# Side chains at the interface of a minibinder and a YrhB domain

The target is a YrhB domain-containing protein from Bradyrhizobium.

Target sequence: MSPDQAMALAEAEVMNIGIACGDDLALVSEQTLEVAEGWVFFYNTREYIETGNSSSRLAGNGPILVDRAGCVHHLPTATSWEDALAQFRKSSI

Starting binder sequence: RAELIKEILKEGEKLETVEEAKAFLEKLAEEGFSDVEIFLIGERTYTLIDQKQNGPARPSAQFRQEYSEHVRILREQGDNEVAEVFEEAFAELQ

Computed backbone of the complex, before any changes:
């Protein structure tokens, strides 16, 4: 799976999250990280990303891992992304 | 117990970096705080640090759902005074 394919999956999932909660969400694509399992994508409101207006900024929006098989995982929110990924690794068999 | 949680939340408000928050939460785990309590303290602590570094932010739907679920666990266990402390702390983030 390519980074571009992974990004397309993450964009679709973020759109689904936004539809469910009533926010216009977008990837913060410059923050995307490649890890052993795949790619970690970060997102926030499109308004915050495009304008820098903090009043639209979300907190506690956990990052999304797209693994190399194409599966989309939501990482937990109550920790740093490094710890969220570590926790994901422990629960994977 | 509720008063202890209030003091711990006040200590968490002083933290400015993710490294400080990690050490703080690890200490709480060593002291025997429950996973539920550490989750709730952590959510608030990391959000406050994020706000200090990156400006105001509102809780996402995911944050609200996960936080509320953990508060509900406390109420199901009969820890209503502790649950109320965390509910008030969440309201302060909005």
């Amino acid at each position: 799976m390519s980074p571009d394919q992974a990004m397309a999956l993450a964009e679709a999932e973020v759109m689904n999250i936004g539809i469910a909660c009533g926010d216009d969400l977008a990837l913060v694509s410059e923050q995307t990280l490649e890890v052993a399992e795949g790619w970690v994508f970060f997102y926030n409101t499109r308004e915050y990303i495009e304008t820098g207006n903090s009043s639209s900024r979300l907190a506690g929006n956990g990052p999304i891992l797209v693994d190399r098989a194409g599966c989309v995982h939501h990482l937990p929110t109550a920790t740093s992304w490094e710890d969220a990924l570590a926790q994901f690794r422990k629960s994977s068999i | 117990r509720a008063e202890l949680i209030k003091e711990i939340l006040k200590e968490g408000e002083k933290l400015e970096t993710v490294e400080e928050a990690k050490a703080f939460l690890e200490k709480l785990a060593e002291e025997g705080f429950s996973d539920v309590e550490i989750f709730l303290i952590g959510e608030r602590t990391y959000t406050l640090i994020d706000q200090k570094q990156n400006g105001p932010a509102r809780p996402s739907a995911q944050f609200r759902q996960e936080y509320s679920e953990h508060v509900r666990i406390l109420r199901e266990q009969g820890d209503n005074e502790v649950a109320e402390v965390f509910e008030e702390a969440f309201a302060e983030l909005q």

All structures here are predicted, and every change in binding is a computational model's judgment of them, not a measurement.

## The binder's loop and the helix leading into it

What does A57L+A61M do, given that the binder's Ala57 rests against target Arg57 and Ala59, and its Ala61 against target Cys21? The pair is predicted to be harmful, so the parent, meaning the best design so far, remains the starting sequence. The new binder cannot be placed reliably on the target. Larger side chains may crowd a close fit, though either substitution could be responsible.

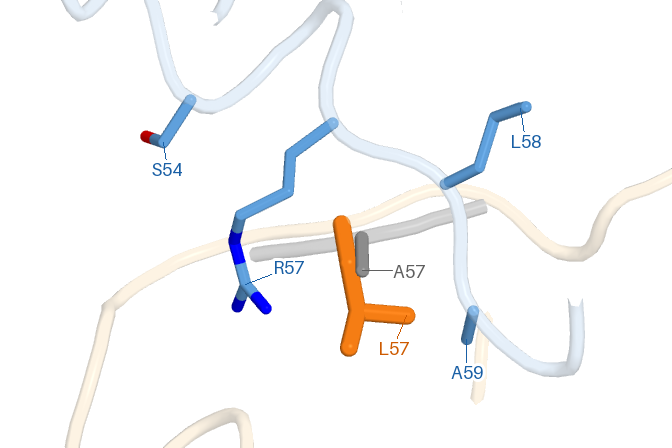
A57L near target Ser54, Arg57, Leu58 and Ala59, with the old side chain gray, the new one orange and target residues blue. Here and below, any dashes link polar atoms that lie close in one sampled model; the description keeps to bonds found in a majority of the models.

How about P59V, at a binder loop proline that only grazes target Ala59? The predicted effect is neutral, and the parent stays. Valine grazes the same residue, while the binder's neighboring Ser60 loses its packing against target Leu58. The proline ring seems dispensable here.

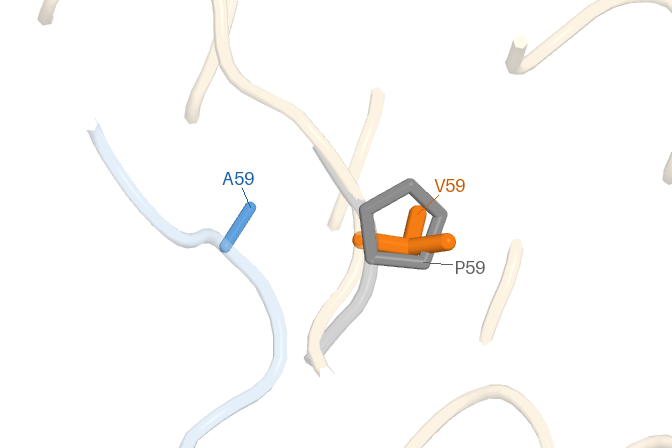
P59V beside target Ala59.

Thr47, on the binder's third helix, also just brushes target Ala59, so what follows from T47I? It is predicted to be harmless, but brings no gain and is not kept. Isoleucine does pack against that alanine, which shows that an added nonpolar contact need not improve a design.

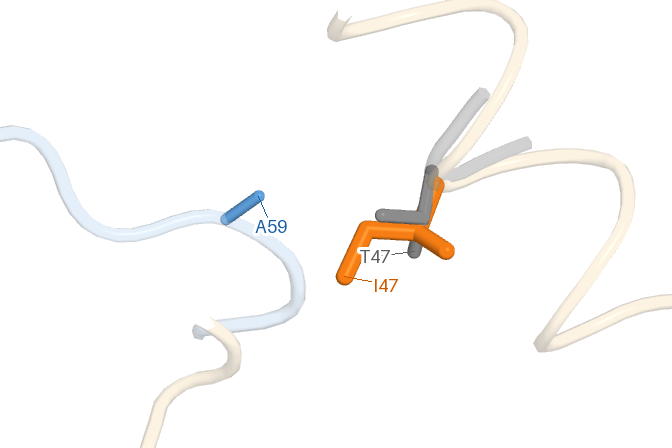
T47I with target Ala59.

One turn along, binder Asp50 forms a salt bridge with target Arg57. What happens with D50L? The predicted effect is negative, and aspartate stays. No dependable bound arrangement emerges. Leucine is roughly similar in shape but has no charge to offer the arginine, so the missing salt bridge is the likely cause.

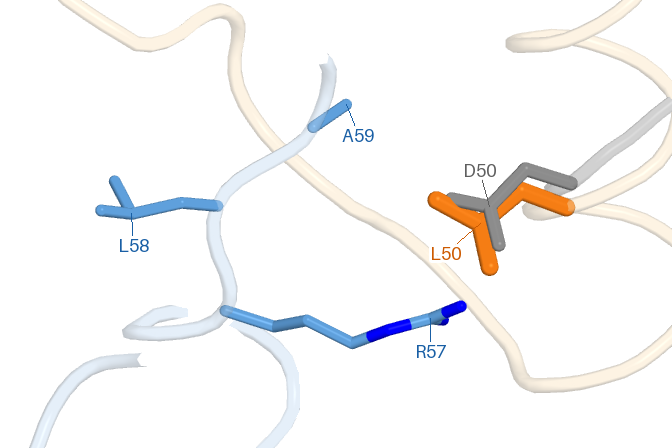
D50L near target Arg57, Leu58 and Ala59.

## The binder's helices

Suppose the design is T47I+F63L. Binder Thr47 skims target Ala59, and Phe63, on the binder's fourth helix, lies against target Gly60. How does the pair fare? It is predicted to be helpful, and both substitutions enter the parent.

Leu63 packs on target Gly60 and Thr77, while Ile47 only skims target Ala59. Binder Val18 gains contact with target Thr79, and binder Ala57 loses contact with target Ala59. Since T47I alone is neutral, the gain probably needs leucine, alone or with Ile47. It may fit this surface more easily than a rigid ring.

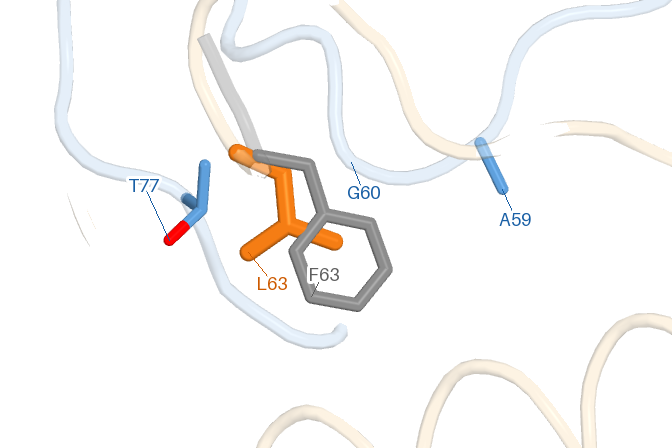
F63L among target Ala59, Gly60 and Thr77.

Binder Glu43, on the third helix, hydrogen-bonds to target Thr77. Does removing its charge with E43Q matter? The prediction is essentially unchanged, and the parent keeps glutamate. Glutamine makes the same hydrogen bond, and binder Ile47 settles against target Ala59. A threonine hydroxyl can pair with an amide or a carboxylate, which plausibly explains the tolerance.

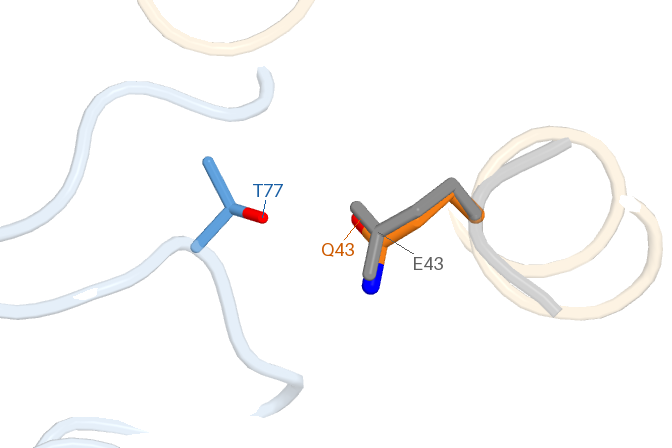
E43Q next to target Thr77.

Earlier on that helix, the parent's Phe39 makes only glancing contact with target Thr77. What comes of F39S? The predicted effect is positive, and serine is carried forward.

Ser39 hardly reaches target Ala78, but the surroundings shift. Binder Glu43 and Tyr46 now pack on that alanine, and binder Lys22 on target Asp83. Meanwhile, Glu43 gives up its hydrogen bond to target Thr77, and binder Val18 leaves target Thr79. Removing the bulky ring may let the helix seat better.

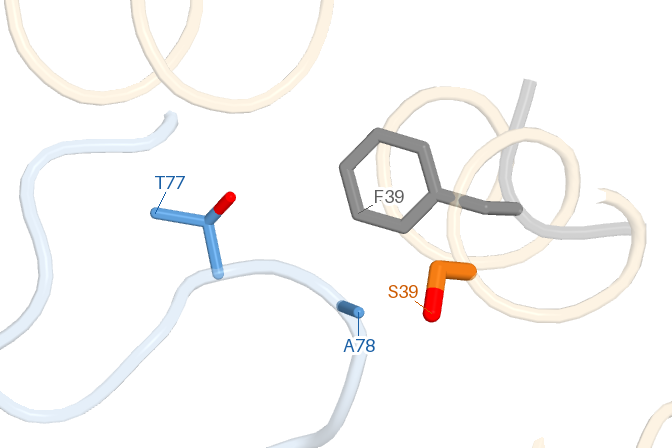
F39S near target Thr77 and Ala78.

What about E7R, a charge reversal on the binder's first helix, where Glu7 has no lasting contact with the target? It is predicted to be harmful and is dropped. Arginine makes no lasting contact either, so the interface contacts do not explain the result.

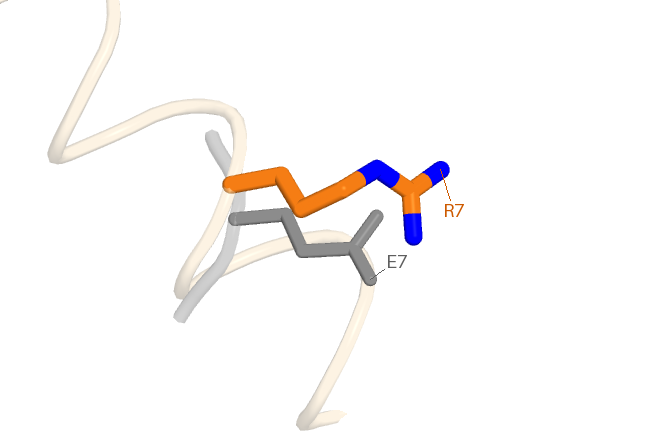
E7R, with no target residue close enough to be drawn.

Glu66, on the binder's fourth helix, packs against target Thr77 and hydrogen-bonds to both its side chain and its backbone. How does E66D, one carbon shorter, compare? The predicted effect is strongly negative, so glutamate remains.

Aspartate retains only the side-chain hydrogen bond. Binder Asp50 also loses its packing on target Ala59, as does binder Ala57 on target Leu58. With the charge unchanged, reach appears to be what counts.

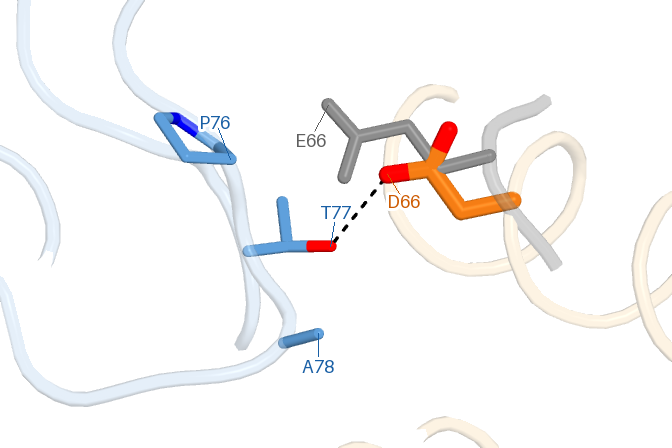
E66D beside target Pro76, Thr77 and Ala78.

## The loop and the third helix

In the binder's loop, Pro56 hydrogen-bonds through its backbone to target Arg57. What does P56N bring? It is predicted to be very harmful, and the parent keeps proline.

The backbone bond survives, but binder Tyr46 loses its packing on target Ser80, and binder Ala57 on target Leu58. Proline restricts backbone rotation, so it may hold this part of the loop in a shape that suits the target.

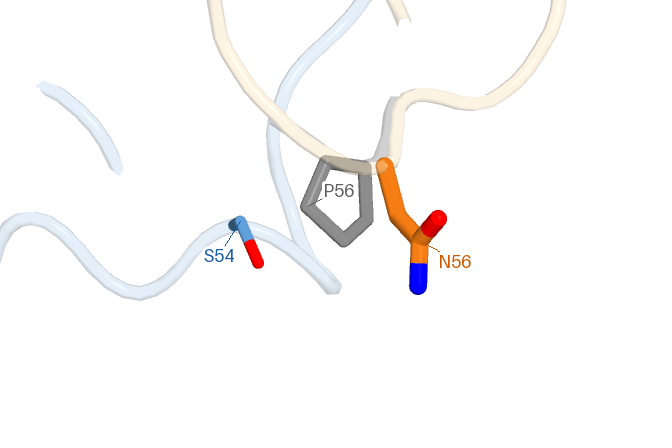
P56N with target Ser54.

Binder Glu43 now rests on target Ala78. How would the nonpolar side chain of E43L do there? The predicted effect is negative, and the design is set aside. The binder sits differently on the target, and leucine finds no steady partner. Given that glutamine is tolerated in an earlier parent, this position seems to prefer a polar side chain.

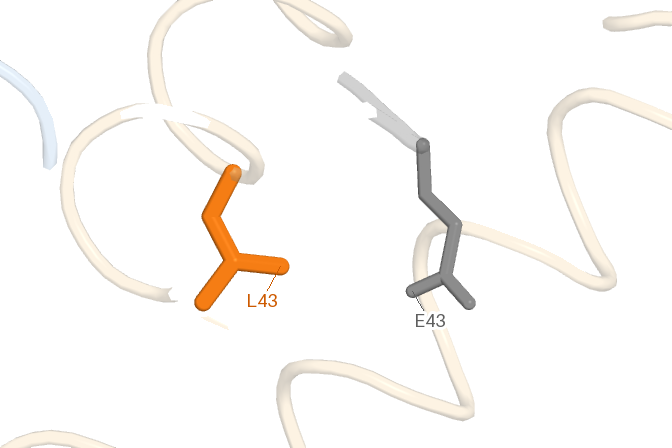
E43L, with the old binder laid onto the new pose and no target residue near enough to be drawn.

What does P59V do in the present parent, where binder Pro59 lightly touches target Leu58 and Ala59? This time it is predicted to be helpful, and valine joins the parent.

Val59 itself only brushes target Ala59. Binder Gln62 gains a hydrogen bond and packing with target His74, while binder Ala57 leaves target Leu58. The benefit may come from a small adjustment of the loop, and it evidently depends on the substitutions already present.

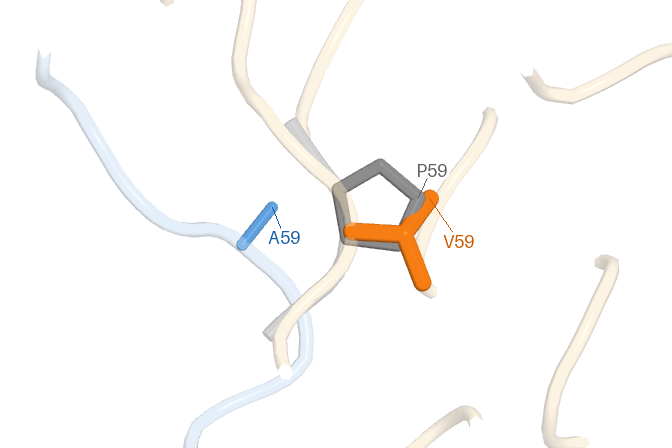
P59V alongside target Ala59.

Binder Ser39 sits at the fringe of target Ala78. Where does S39I lead? The predicted effect is large and negative, so serine stays.

Isoleucine holds no steady target contact. Binder Gln62 loses target His74 and binder Glu66 loses target Pro76, although binder Ser60 gains a hydrogen bond to the backbone of target Asn61. With serine ahead of both phenylalanine and isoleucine, something small or polar appears to suit this position.

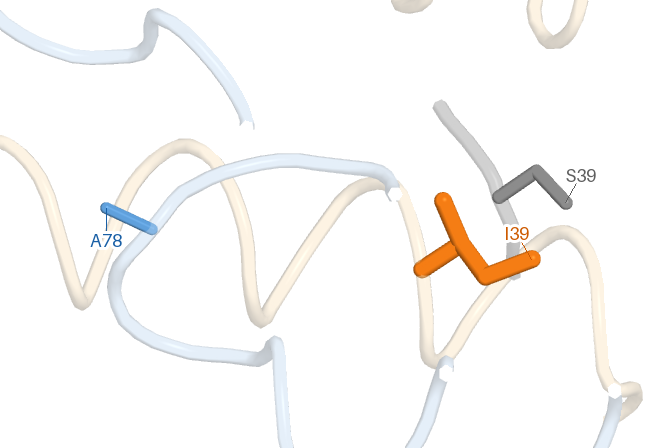
S39I near target Ala78.

## The fourth helix and its neighbors

Binder Ser60 pairs backbone to backbone with target Ala59, hydrogen-bonds to the backbone of target Gly60, and packs on that glycine and target Asn61. Binder Leu63 lies on the same glycine. What is the result of S60V+L63T? The pair is predicted to be very harmful, and neither substitution is kept.

The model finds no convincing way to seat this binder. Valine lacks serine's hydroxyl and threonine lacks leucine's nonpolar reach. Either loss could matter, and this design cannot separate them.

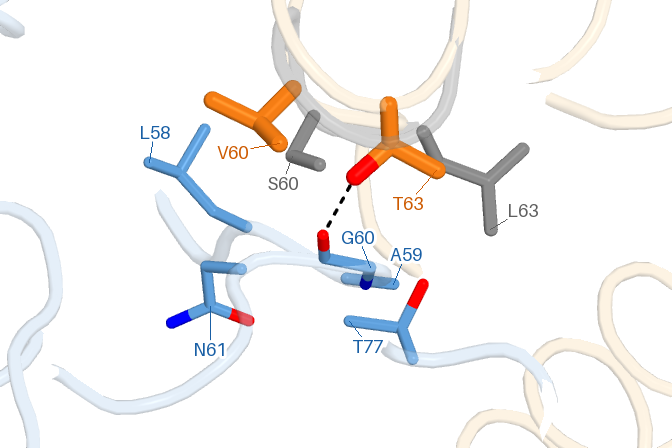
S60V+L63T among target Leu58, Ala59, Gly60, Asn61 and Thr77.

Binder Gln62 hydrogen-bonds to target His74 and to the backbone of target Gly62 and Leu75, while packing on target His74 and Thr77. How does Q62M turn out? Its predicted effect is strongly negative, leaving the parent as it is.

Methionine lies against target Ile17 instead. Binder Ser60 gains packing on target Leu58, but binder Tyr46 and Glu66 lose target Ser80 and Pro76, respectively. The new nonpolar contacts apparently cannot replace the amide's hydrogen bonds.

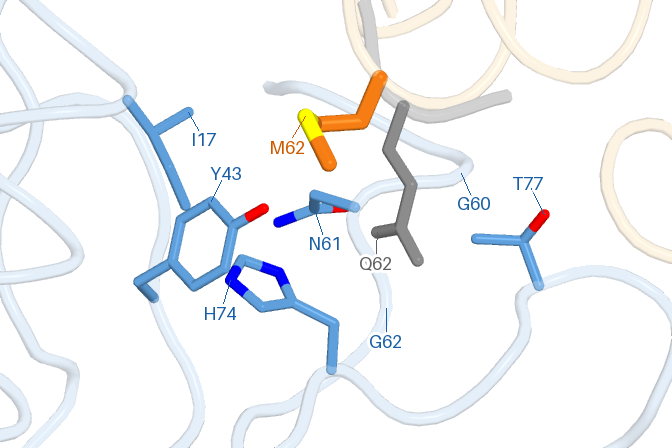
Q62M with target residues including Ile17, Gly62, His74 and Thr77.

On the binder's third helix, Gly42 scarcely meets target Thr77 and Ala78, and Gln51 just reaches target Arg57. What should we expect of G42F+Q51R? This design is predicted to be very harmful and is not adopted.

Phe42 packs on target Ala78, while Arg51 remains at the edge of target Arg57. The binder's loop gains contacts with target Ser54 and Asn61, but binder Lys22 and Tyr46 lose packing on target Asp83 and Ser80, and binder Gln62 loses its hydrogen bond to target His74. Added bulk may shift the helices, though the pair alone cannot show which substitution is responsible.

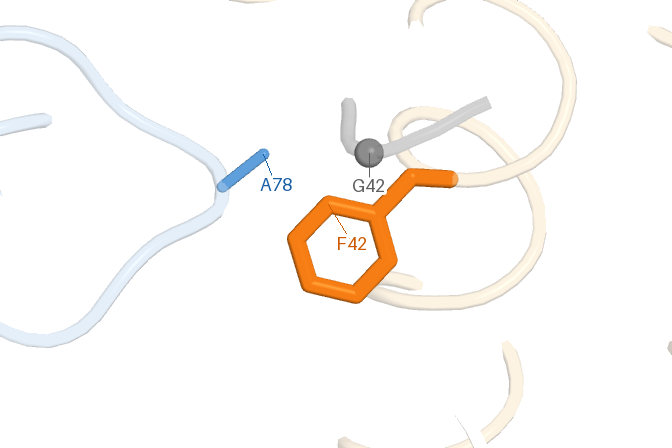
G42F beside target Ala78.

And Q51R by itself, at the binder glutamine that grazes target Arg57? The predicted effect is positive, and this design becomes the parent.

Arg51 still only grazes that arginine, while binder Gln62 loses target His74 and binder Glu66 loses target Pro76, so the contacts do not account for the gain. The comparison does point to G42F as the harmful member of the pair, perhaps because there is little room for a ring.

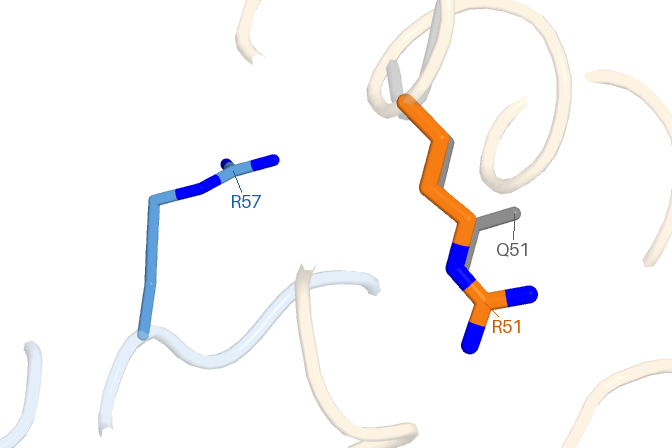
Q51R next to target Arg57.

Binder Gln62 still hydrogen-bonds to the backbone of target Gly62 and Leu75 and packs on target Thr77. What does Q62R make of this site? It is predicted to be very harmful, and glutamine stays.

Arginine packs on target His74 and Thr77 and keeps the bond to target Leu75, but not the one to target Gly62. Binder Glu66 loses its bond to the backbone of target Thr77, and binder Tyr46 leaves target Ser80. Together with methionine, this suggests that the site depends on glutamine's particular length and amide geometry.

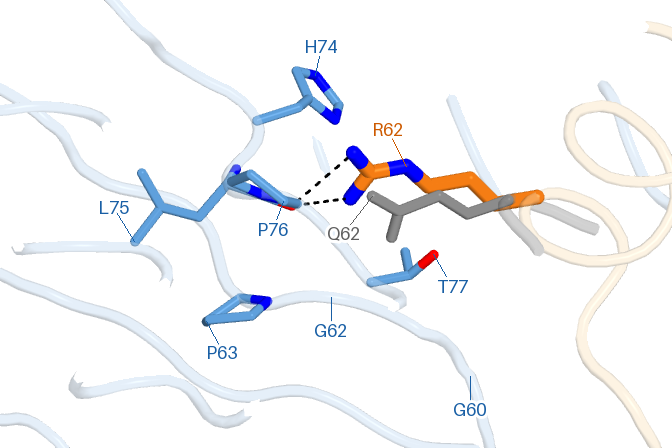
Q62R with target residues including Gly62, His74, Leu75 and Thr77.

## The interface as a whole

The best design carries F39S+T47I+Q51R+P59V+F63L, and its predicted binding is far better than that of the starting binder.

Final binder sequence: RAELIKEILKEGEKLETVEEAKAFLEKLAEEGFSDVEISLIGERTYILIDRKQNGPARVSAQLRQEYSEHVRILREQGDNEVAEVFEEAFAELQ

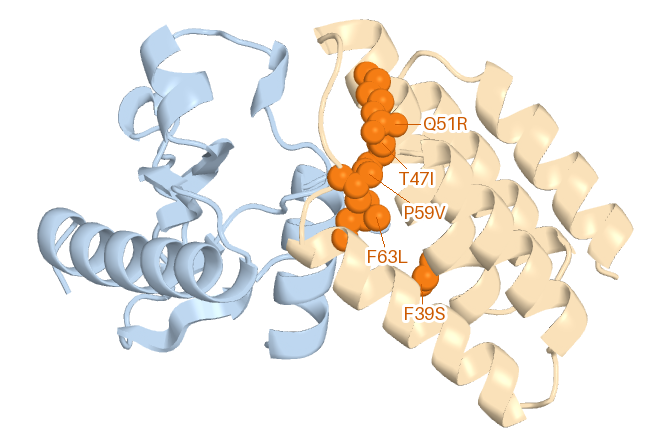
The final complex, with the target pale blue, the binder pale orange and side chains that differ from the start as orange spheres.

What does this target want from a binder? The predictions favor a loop that lies closely along target Arg57 through Asn61. The backbones of binder Gly55, Pro56, Arg58 and Ser60 supply hydrogen bonds there, with proline preferred at 56. Small residues at binder positions 57, 60 and 61 look safest, although they are changed only in paired substitutions. Salt bridges join binder Asp50, Arg58 and Lys22 to target Arg57, Asp23 and Asp83, respectively, and only the first is tested.

On the binder's fourth helix, the predictions favor polar side chains that reach the target's backbone: glutamine at 62 and glutamate at 66. Nonpolar packing comes from binder Leu63 on target Gly60, binder Ile47 on target Ala59, and binder Tyr46 along target Ala78 to Ser80. Around these, the binder does best with a small polar residue at 39, a polar one at 43, and, in this background, Val59 and Arg51, which hardly touch the target.

The predictions argue against bulky nonpolar residues at binder positions 39 and 42, arginine at 7, removing the charge at 50, shortening Glu66, and trading away the amide of Gln62.